# Supplementary Note: Side-chain replacements in an antibody Fv against UPF0235 protein AUJ46_00535

## The target surface and the starting contacts

The surface covered by the binder was a largely basic, partly greasy face of UPF0235 protein AUJ46_00535, from Candidatus Peregrinibacteria. It comprised part of the N-terminal helix, several strands and the loops near them. The binder was an antibody Fv with a heavy and a light variable domain. Structures and binding effects alike were computed, not measured, and any of them could be wrong.

Target sequence: MSPFRERLARKGSLSFTVRVHPGAKRTAIKGVMADETVKIDIAAAPEDGRANTELMRFLSREFSVPLSHVSIARGQNTRTKVIRLAM

Starting binder sequence: VH: EVKLEESGGGLVQPGGSMKLSCATSGFTDDPDLYDWVRQSPEKGLEWVAEIFDKFAKYATYYAESVKGRFTISRDDSKRRVYLQMNTLRAEDTGIYYCTGLVFIQFYIYYWGQGTLVTVSA VL: DVVMTQTPLSLPVSLGNQASISCRSSQSVVKDYGNTYLHWYLQKPGQSPKLLIYKVSNRFSGVPDRFSGSGSGTDFTLKISRVEAEDLGVYFCSQWGSDSYTFGSGTKLEIK

A model of the two together, with the target as the first chain:
């Protein structure tokens, strides 16, 4: 996770790939896969945008960026997503 | 100053192939992503393809009209973006722009001058 | 796909008068937390498109305050309060709502 935080701090923006697991007990980063994909458990159901809402709130807190500066750039309705953050 | 400069356009017959190149300069870091956007009188502006940087695993995305025929790529060491176009059709005719997104809440794209691609028998 | 419909396609206007350009989307382009990636570009003859307004109403750096954007949901408007000769060209709206960009067909601003 350090290289991702360093990129955000240096450039003021970051795009990265996540894989989400909805319906987990806790929202947490579970690890970084061999291909640099960040695995995230989401404590919300996948339906009605709930998992996406929880994901974006979590990333806002985790990276200390405003919620309105978090977006799902790609994969709105899939488990594999490209996330866009800006300071 | 940031510059994007497209090259490689020209005349090609239907079914042919062509590779566009975009030279980039003036970025302090490589952009988070690059896009190709094309323009024709018939369809106006049309997004074609997108490639992210290494932090997003160089993920690529394509407009449905070009999927399977076009391939976007980038070489950060050479500061270049490419568009390989295969199985070209008359409707692929247009001016092709290379764009680089500054990934900030402003959504500022830097645009090149464009390179003309004409697909005609 | 989200279809962007611009009206009018051609807009003749006298210098100093107001111009108003409409952009309508086939479905809502409002994203989570009120983000609306609806942008306006101006393309002058022989040039590439240049950003005027981003996210509905935010003027890009160097854009005169006579340009303003408004709207929500599916209906968006670009206004030019006092048209100048340098404002000639084709205006495009664009959106990001289906994992891609789509653009309006353009509005050609012409001086009477």
């Amino acid at each position: 996770m350090s290289p991702f935080r360093e990129r955000l701090a240096r450039k003021g923006s970051l795009s990265f790939t996540v894989r989400v697991h909805p319906g987990a007990k806790r929202t947490a980063i579970k690890g970084v896969m061999a291909d640099e994909t960040v695995k995230i458990d989401i404590a919300a159901a996948p339906e009605d945008g709930r998992a996406n809402t929880e994901l974006m709130r979590f990333l806002s807190r985790e990276f200390s960026v405003p919620l309105s500066h978090v977006s799902i750039a790609r994969g709105q309705n899939t488990r594999t997503k490209v996330i866009r953050l800006a300071m | 100053e940031v510059k994007l400069e497209e090259s490689g356009g020209g005349l090609v017959q239907p079914g042919g192939s062509m590779k566009l190149s975009c030279a980039t300069s003036g970025f302090t870091d490589d952009p988070d992503l690059y896009d190709w956007v094309r323009q024709s009188p018939e369809k106006g502006l049309e997004w074609v393809a997108e490639i992210f940087d290494k932090f997003a695993k160089y993920a690529t995305y394509y407009a449905e009209s070009v999927k399977g025929r076009f391939t976007i790529s980038r070489d950060d060491s050479k500061r270049r973006v490419y568009l390989q176009m295969n199985t070209l059709r008359a409707e692929d005719t247009g001016i092709y722009y290379c764009t680089g997104l500054v990934f900030i809440q402003f959504y500022i794209y830097y645009w090149g001058q464009g390179t003309l691609v004409t697909v005609s028998a | 796909d989200v279809v962007m419909t611009q009206t009018p396609l051609s807009l003749p206007v006298s210098l100093g008068n107001q111009a108003s350009i409409s952009c309508r989307s086939s479905q809502s382009v409002v994203k989570d937390y009120g983000n609306t990636y609806l942008h306006w570009y101006l393309q002058k003859p022989g040039q590439s498109p240049k950003l005027l307004i981003y996210k509905v109403s935010n003027r890009f750096s160097g854009v005169p305050d006579r340009f303003s954007g408004s709207g929500s949901g599916t209906d968006f408007t670009l206004k030019i309060s006092r048209v100048e000769a340098e404002d000639l060209g084709v205006y495009f709206c664009s959106q990001w709502g289906s994992d891609s960009y789509t653009f309006g067909s353009g509005t050609k601003l012409e001086i009477k």

Binder residues carry the prefix H: or L:; residues without a prefix belong to the target. Numbering is sequential along each chain and follows no antibody scheme.

In the starting model, acidic residues of CDR-H1 and CDR-H2 faced the basic helix: H:Asp29 formed a salt bridge with Arg10, H:Asp32 with Arg7 and Lys11, and H:Asp53 with Arg7. H:Glu50 paired with Arg74. Between these charges, H:Phe52 packed on Ser15, Ala73, Arg74 and Val82, and H:Phe55 on Pro3, Phe4, Arg7 and Leu14. The light chain reached Met56 and Leu67 through CDR-L1 and Arg74 through CDR-L3. Each mutant below was compared with the current lead, which at first was this starting design.

## CDR-H2 beside Phe16 and Thr17

The first mutant carried H:A56Y. H:Ala56, in CDR-H2, packed on Phe16 and made a backbone hydrogen bond to Thr17. In this mutant, recognition of the target was predicted to be far poorer, and the current lead was kept. The tyrosine could not be placed with confidence. The likely reason was size, since a large ring had to fit where a methyl group had been.

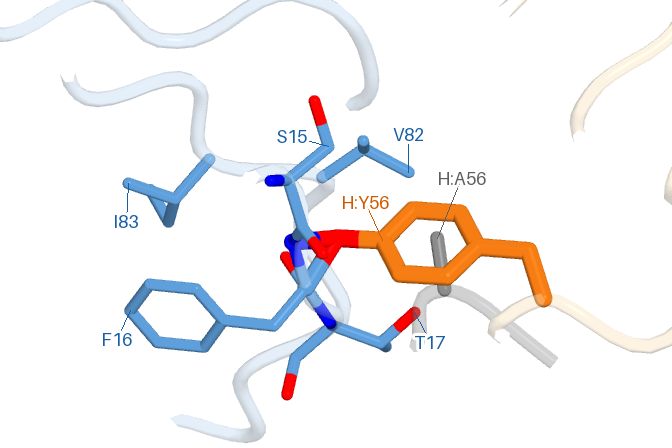
Close-up of H:A56Y near target Ser15, Phe16, Thr17 and Val82, with the old side chain in gray, the new one in orange and the target in blue. Throughout, dashed lines are the polar contacts of just the one model drawn; the discussion ignores those that don't recur across predictions.

The next mutant placed an acid at the same site, H:A56E, again replacing the small side chain beside Phe16 and Thr17. The replacement seemed to diminish predicted affinity greatly, so the current lead stood. Glutamate had no dependable position in the model either. Like tyrosine it is much bulkier than alanine, so crowding could account for both results.

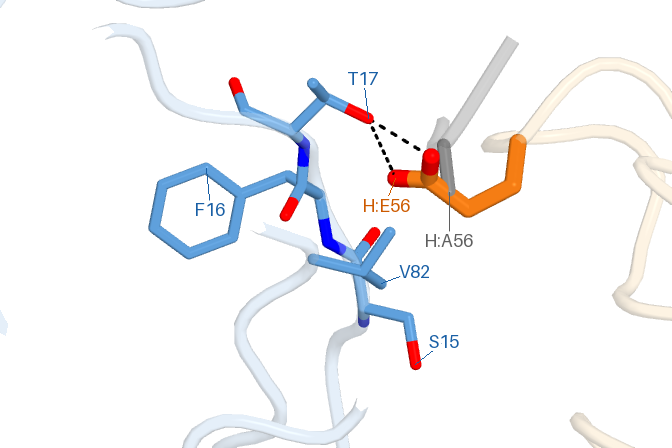
Close-up of H:A56E, with target Ser15, Phe16, Thr17 and Val82 drawn.

## CDR-H1 and CDR-H3 around Lys11, Ser13 and Arg84

Two replacements were then combined, H:D30P in CDR-H1 and H:I104F in CDR-H3. H:Asp30 made backbone hydrogen bonds to Arg7 and Lys11, while H:Ile104 only grazed Ala86. Model output for the pair indicated essentially unaltered binding to the target, and neither replacement was carried forward. H:Pro30 kept the backbone bond to Lys11 but not the one to Arg7, and H:Phe104 packed on Ala86. The small loss and the small gain may have offset each other.

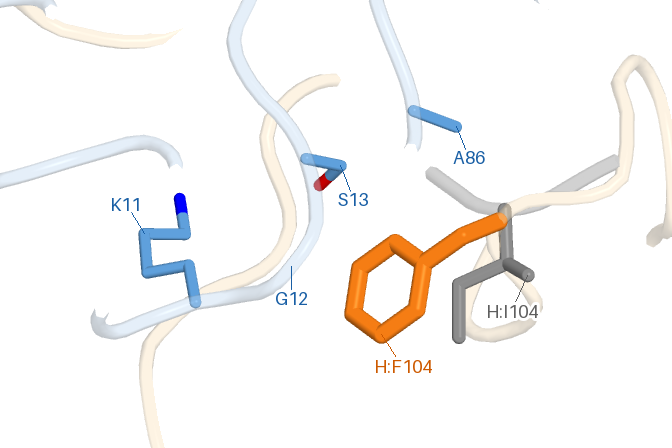
Close-up of H:I104F, with target Lys11, Gly12, Ser13 and Ala86 drawn.

H:I104D changed the same CDR-H3 residue, whose isoleucine had made only slight contact with Ala86. The target was predicted to associate more readily with this mutant than with the current lead, and H:I104D was adopted. H:Asp104 formed a salt bridge with Arg84 and a hydrogen bond to Ser13. The gain was plausibly one of charge: an acid had replaced a neutral side chain beside an arginine.

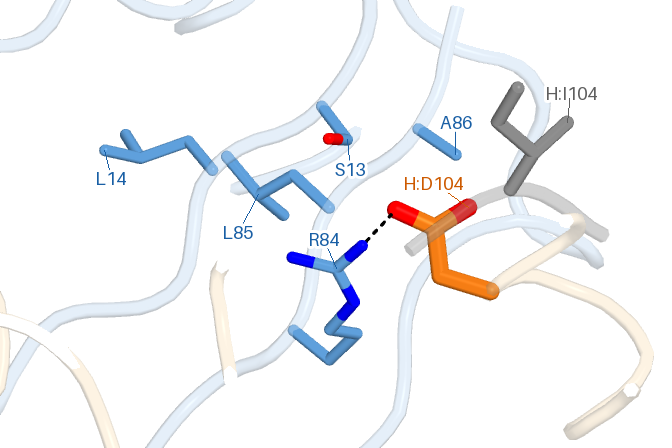
Close-up of H:I104D, with target Ser13, Leu14, Arg84, Leu85 and Ala86 drawn.

## The aromatic contacts of CDR-H2 and the acids of CDR-H1

The following mutant combined H:D29M, H:D30E and H:F52M. In the new lead, H:Asp29 formed salt bridges with Arg7 and Arg10 and packed on Lys11, H:Asp30 made a backbone hydrogen bond to Lys11, and H:Phe52 packed on Ser15, Ala73, Arg74 and Val82. Adding all three was expected to make binding far weaker, and none was kept. No new side chain had a trustworthy position. Losing the charge at H:29 or the ring at H:52 could have been responsible, but the combination could not separate them.

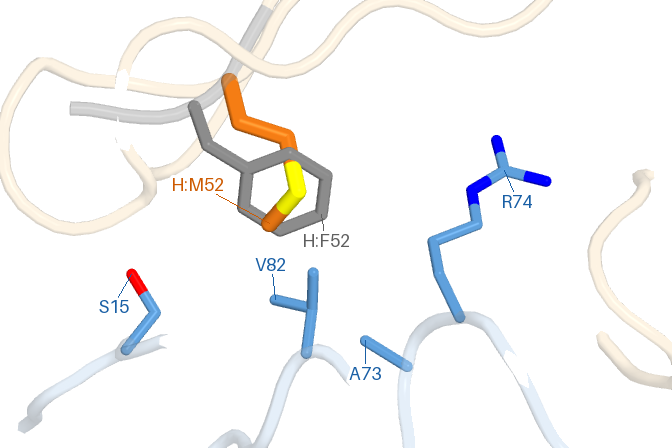
Close-up of H:F52M, with target Ser15, Ala73, Arg74 and Val82 drawn.

H:F52L tested that CDR-H2 position alone, replacing the ring that lay on Ser15, Ala73, Arg74 and Val82. In this mutant, recognition of the target was predicted to be far poorer, and the current lead did not change. The model gave no reliable placement for the leucine. Leucine is greasy but smaller and not aromatic, which suggested that hydrophobic character alone was not enough here.

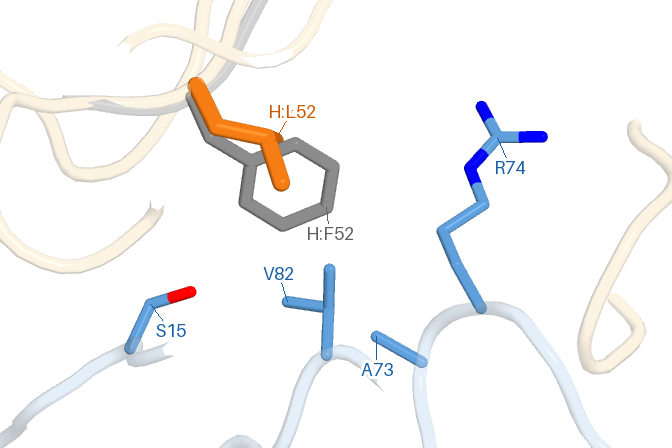
Close-up of H:F52L, with target Ser15, Ala73, Arg74 and Val82 drawn.

Next, H:D32P in CDR-H1 was paired with H:F55Y in CDR-H2. H:Asp32 formed salt bridges with Arg7, Lys11 and Arg84, a hydrogen bond to Ser13 and a packing contact with Ser15; H:Phe55 packed on Pro3, Phe4, Arg7 and Leu14. Together the replacements seemed to diminish predicted affinity greatly, and both were dropped. Neither new residue was placed with confidence. Proline cannot supply the charge that aspartate offered three basic residues, a likely cause, although the share due to H:F55Y remained unknown.

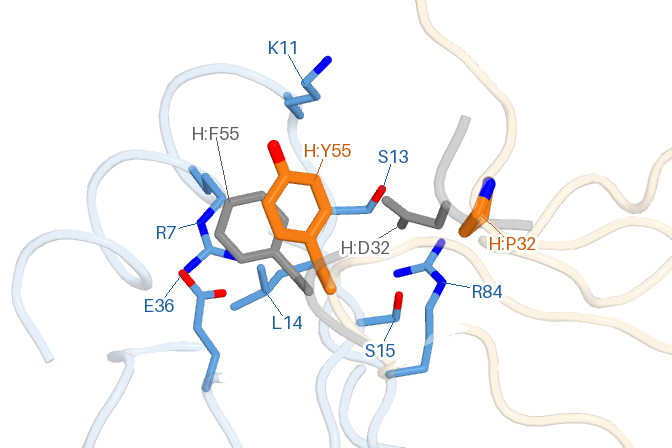
Close-up of H:D32P and H:F55Y, with target residues including Arg7, Lys11, Ser13, Leu14 and Arg84 drawn.

H:F52Y returned to the ring packed on Ser15, Ala73, Arg74 and Val82. Model output for this mutant indicated about the same binding to the target, and the phenylalanine was retained in the current lead. H:Tyr52 still packed on Ser15, Arg74 and Val82, though not on Ala73, and H:Ala56 lost its contact with Ser15. Keeping an aromatic ring probably preserved most of what mattered at this site.

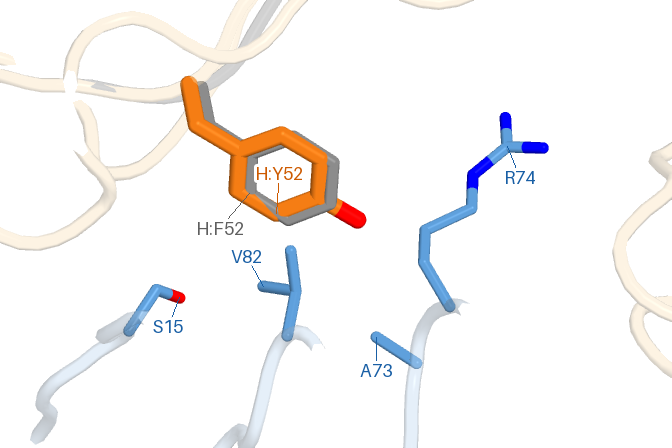
Close-up of H:F52Y, with target Ser15, Ala73, Arg74 and Val82 drawn.

## Paired charges and the light-chain edge

Three acids were then replaced together: H:D32V, H:D104Q and L:D32V. H:Asp32 bridged Arg7, Lys11 and Arg84, H:Asp104 bridged Arg84 and bonded to Ser13, and L:Asp32, in CDR-L1, packed on Met56. The target was predicted to associate far less readily with this mutant than with the current lead, which was kept. None of the new side chains settled into a dependable pose. Removing two heavy-chain acids that faced basic residues was a reasonable explanation, but the three effects were not separated.

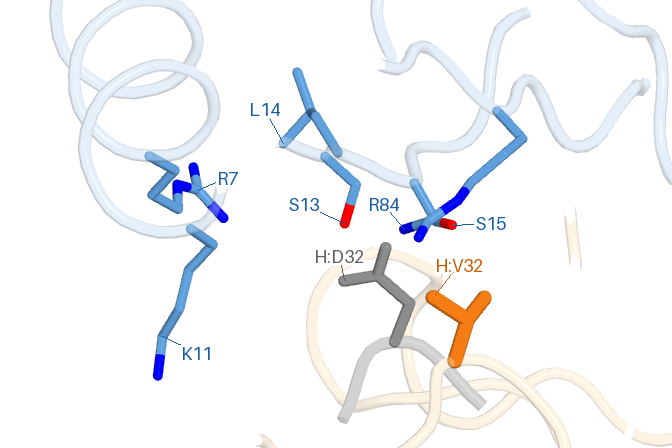
Close-up of H:D32V, with target Arg7, Lys11, Ser13, Leu14, Ser15 and Arg84 drawn.

On the light chain, L:Y33R in CDR-L1 was combined with L:Y101E in CDR-L3. L:Tyr33 packed on Met56 and Leu67 and hydrogen-bonded to Arg57; L:Tyr101 had only marginal contact with Arg74. Adding the pair was expected to make binding weaker, and neither was carried forward. L:Arg33 kept only its packing on Leu67, and L:Glu101 found no lasting contact. Repulsion between L:Arg33 and Arg57 may have contributed, though the two replacements could not be judged separately.

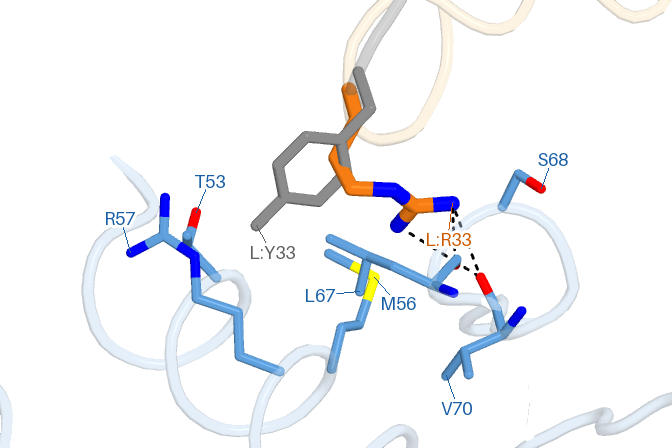
Close-up of L:Y33R, with target residues including Met56, Arg57, Leu67 and Ser68 drawn.

The next mutant joined H:L101N in CDR-H3 to L:N35L in CDR-L1. H:Leu101 packed on Arg84, and L:Asn35 just touched Ser68. In this mutant, recognition of the target was predicted to be poorer, and the current lead remained. H:Asn101 made little contact with Arg84, whereas L:Leu35 packed on Ser68. H:Phe103 also gained a backbone hydrogen bond to Arg84, and H:Phe106 packed on Ser71. The weakened contact at H:101 was one possible cause, but the contacts as a whole did not clearly explain the loss.

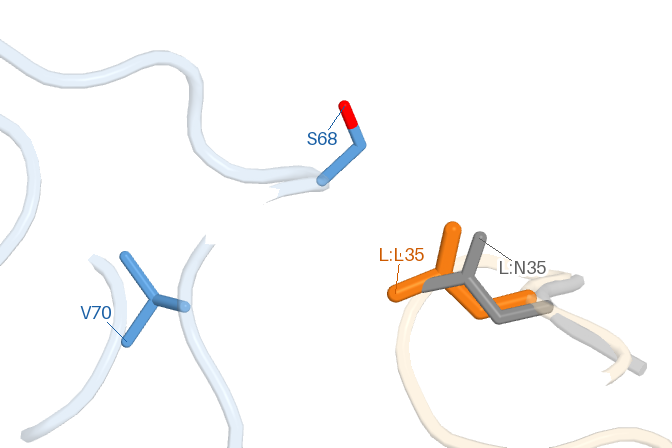
Close-up of L:N35L, with target Ser68 and Val70 drawn.

## CDR-H2 at Asp35 and CDR-L1 at Ser68

H:K57S in CDR-H2 was combined with L:Y33W in CDR-L1. H:Lys57 formed a salt bridge with Asp35, packed on it and on Thr17, and hydrogen-bonded to Thr37; L:Tyr33 contacted Met56, Leu67 and Arg57. The two replacements together seemed to enhance predicted affinity, and both entered the current lead. H:Ser57 packed on Asp35 and hydrogen-bonded to its backbone and to Thr37. L:Trp33 packed on Met56, Leu67 and Ser68 and hydrogen-bonded to the backbone of Leu67 and Val70. Small, polar serine could evidently stand in for lysine here, but the gain could not be assigned to either replacement.

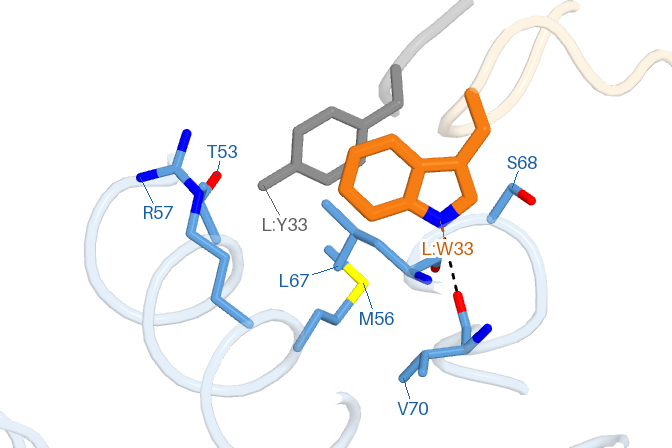
Close-up of L:Y33W, with target residues including Met56, Arg57, Leu67, Ser68 and Val70 drawn.

L:W33N then replaced the new tryptophan, with its packing on Met56, Leu67 and Ser68 and its bonds to the backbone of Leu67 and Val70. Model output for the mutant indicated roughly unaltered binding to the target, and tryptophan stayed in the lead. L:Asn33 packed on Ser68 and hydrogen-bonded to the backbone of Ser68 and Val70, while H:Asp32 lost its salt bridge with Arg84. The polar amide probably made up in hydrogen bonding for what it lost in packing.

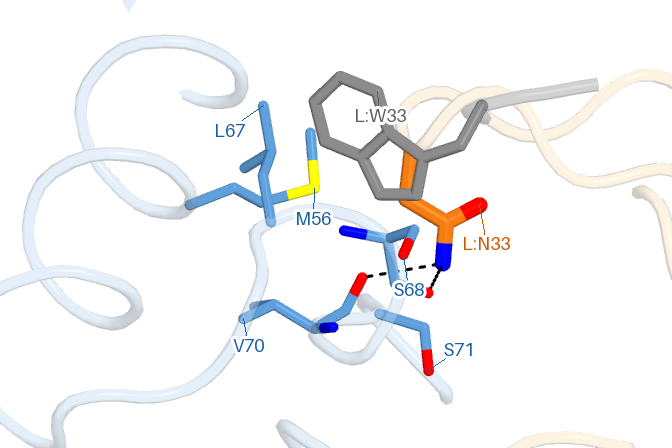
Close-up of L:W33N, with target Met56, Leu67, Ser68, Val70 and Ser71 drawn.

## H:55 against the N-terminal helix

H:F55S was next paired with L:W33N. H:Phe55 packed on Pro3, Phe4, Arg7 and Leu14, and L:Trp33 made the contacts just described. The target was predicted to associate less readily with this mutant than with the current lead, which did not change. H:Ser55 contacted Arg7 and hydrogen-bonded to it and to the backbone of Ser15; L:Asn33 bonded to the backbone of Ser68 and Val70. L:Asp32 gained a hydrogen bond to Gln76, but H:Asp30 lost its backbone bond to Arg7, H:Ser57 its bond to Thr37 and L:Trp96 its packing on Ala73. Because L:W33N alone had been nearly neutral, suspicion fell on the loss of the greasy ring at H:55.

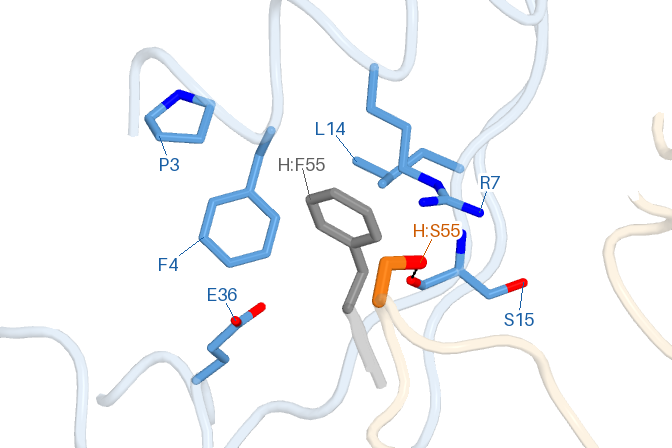
Close-up of H:F55S in the mutant also carrying L:W33N, with target residues including Pro3, Phe4, Arg7 and Leu14 drawn.

H:F55S was also tried alone, removing the same packing on Pro3, Phe4, Arg7 and Leu14. Adding it to the binder was expected to make binding weaker, and phenylalanine was kept. H:Ser55 hydrogen-bonded to the backbone of Ser15, and H:Asp30 again lost its backbone bond to Arg7. This mutant isolated the position: a small polar side chain probably could not replace the hydrophobic contact.

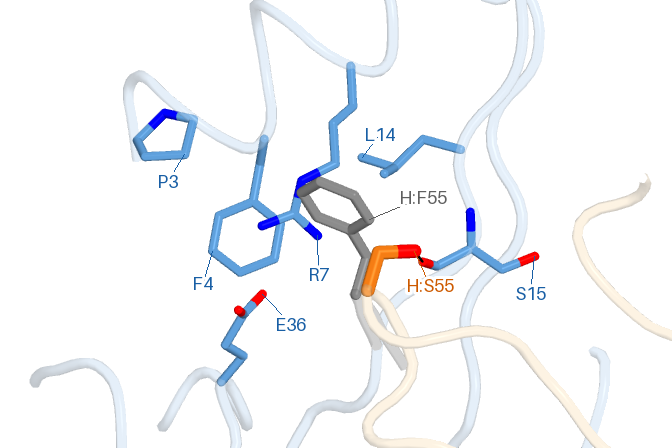
Close-up of H:F55S as a single replacement, with target residues including Pro3, Phe4, Arg7, Leu14 and Ser15 drawn.

## CDR-H1 and its neighbors at Arg84 and Gln76

H:Y34M altered a CDR-H1 residue that had no lasting contact with the target. In this mutant, recognition of the target was predicted to be about as good as before, and the current lead was kept. H:Met34 made no steady contact either. Elsewhere, H:Asp104 bonded to Ser13 and H:Gln105 packed on His69, while H:Ser57 lost its packing on Asp35 and its bond to Thr37. A residue away from the target would be expected to have little direct effect.

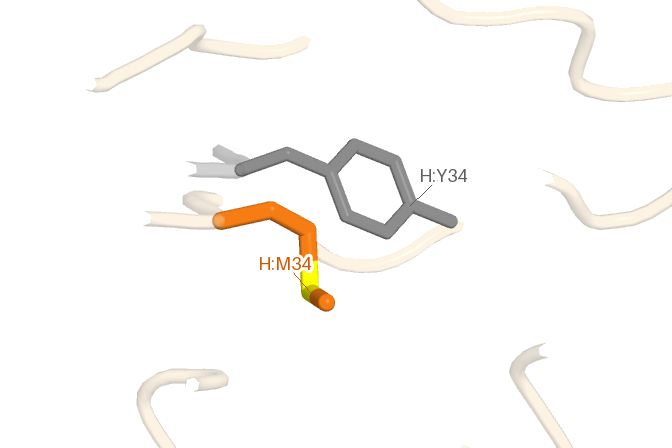
Close-up of H:Y34M, where no target residue lies close enough to be drawn.

H:P31M changed another CDR-H1 residue, one that only brushed Lys11. The replacement seemed to leave predicted affinity much as it was, and proline was retained. H:Met31 touched Lys11 just as lightly, so a near-neutral result was unsurprising.

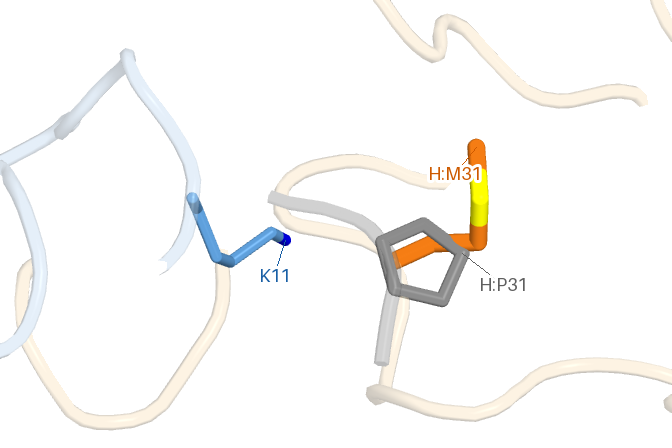
Close-up of H:P31M, with target Lys11 drawn.

The next mutant combined H:L33E in CDR-H1 with L:K31A and L:W33N in CDR-L1. H:Leu33 scarcely met Arg84, L:Lys31 lay at the margin of Ile72 and Gln76, and L:Trp33 packed on Met56, Leu67 and Ser68 and bonded to the backbone of Leu67 and Val70. Model output for the three together indicated improved binding to the target, and all were adopted. H:Glu33 formed a salt bridge with Arg84, as did H:Glu50. L:Ala31 had no steady contact, and L:Asn33 bonded to the backbone of Ser68 and Val70. L:Asp32 gained a bond to Gln76 and L:Tyr101 packed on Arg74, while H:Asp32 lost its bridge to Arg84, H:Phe52 its packing on Arg74 and H:Ser57 its packing on Asp35. New acid-to-arginine pairing was the likeliest source of the gain, but H:L33E was never tested alone.

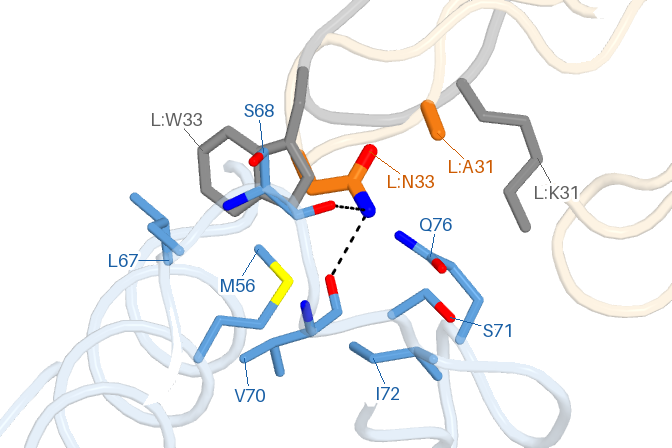
Close-up of L:K31A and L:W33N, with target residues including Met56, Ser68, Val70, Ile72 and Gln76 drawn.

## The final complex

This last mutant was the best design overall, and it was predicted to bind far better than the starting antibody. It differed from the start by H:L33E, H:K57S, H:I104D, L:K31A and L:Y33N.

Final binder sequence: VH: EVKLEESGGGLVQPGGSMKLSCATSGFTDDPDEYDWVRQSPEKGLEWVAEIFDKFASYATYYAESVKGRFTISRDDSKRRVYLQMNTLRAEDTGIYYCTGLVFDQFYIYYWGQGTLVTVSA VL: DVVMTQTPLSLPVSLGNQASISCRSSQSVVADNGNTYLHWYLQKPGQSPKLLIYKVSNRFSGVPDRFSGSGSGTDFTLKISRVEAEDLGVYFCSQWGSDSYTFGSGTKLEIK

Its modelled interface kept the acids against the helix and both CDR-H2 phenylalanines. H:Glu33 and H:Glu50 paired with Arg84, whereas H:Asp104 was no longer among the main contacts.

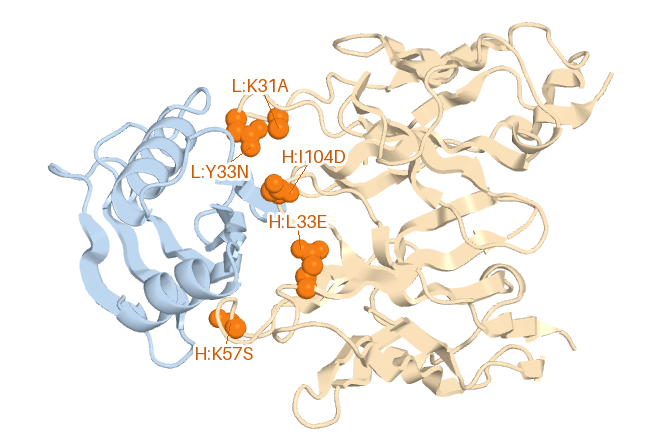
The whole final complex, with the target in pale blue, the binder in pale orange and the side chains that differ from the start as orange spheres.

## What this target wants from a binder

The predictions favored acids facing the basic residues. H:Asp29, H:Asp32 and H:Asp53 suited Arg7, Arg10 and Lys11. Losing H:Asp32 coincided with large predicted losses in two mutants, though always alongside other replacements, and H:Asp53 was never varied. Near Arg84, an acid at H:104 helped on its own, and one at H:33 belonged to a favorable combination.

Between the charges, the target called for aromatic packing. H:52 needed a ring: tyrosine was tolerated, but leucine was strongly disfavored. H:55 favored phenylalanine against Pro3, Phe4 and Leu14; serine was worse, and tyrosine was tried only beside H:D32P. H:56 should stay small, as both larger side chains brought large predicted losses.

The edges were more forgiving. Serine at H:57 was compatible with a better design, so the lysine salt bridge to Asp35 appeared dispensable. At L:33, asparagine performed about as well as tryptophan, while arginine, near Arg57, appeared only in a poorer pair and is best avoided. H:31 and H:34 had little influence in the substitutions tried. The predictions therefore favored keeping the acids and the two rings, leaving H:56 small, and seeking further gains where an uncommitted side chain lies near an unpaired arginine.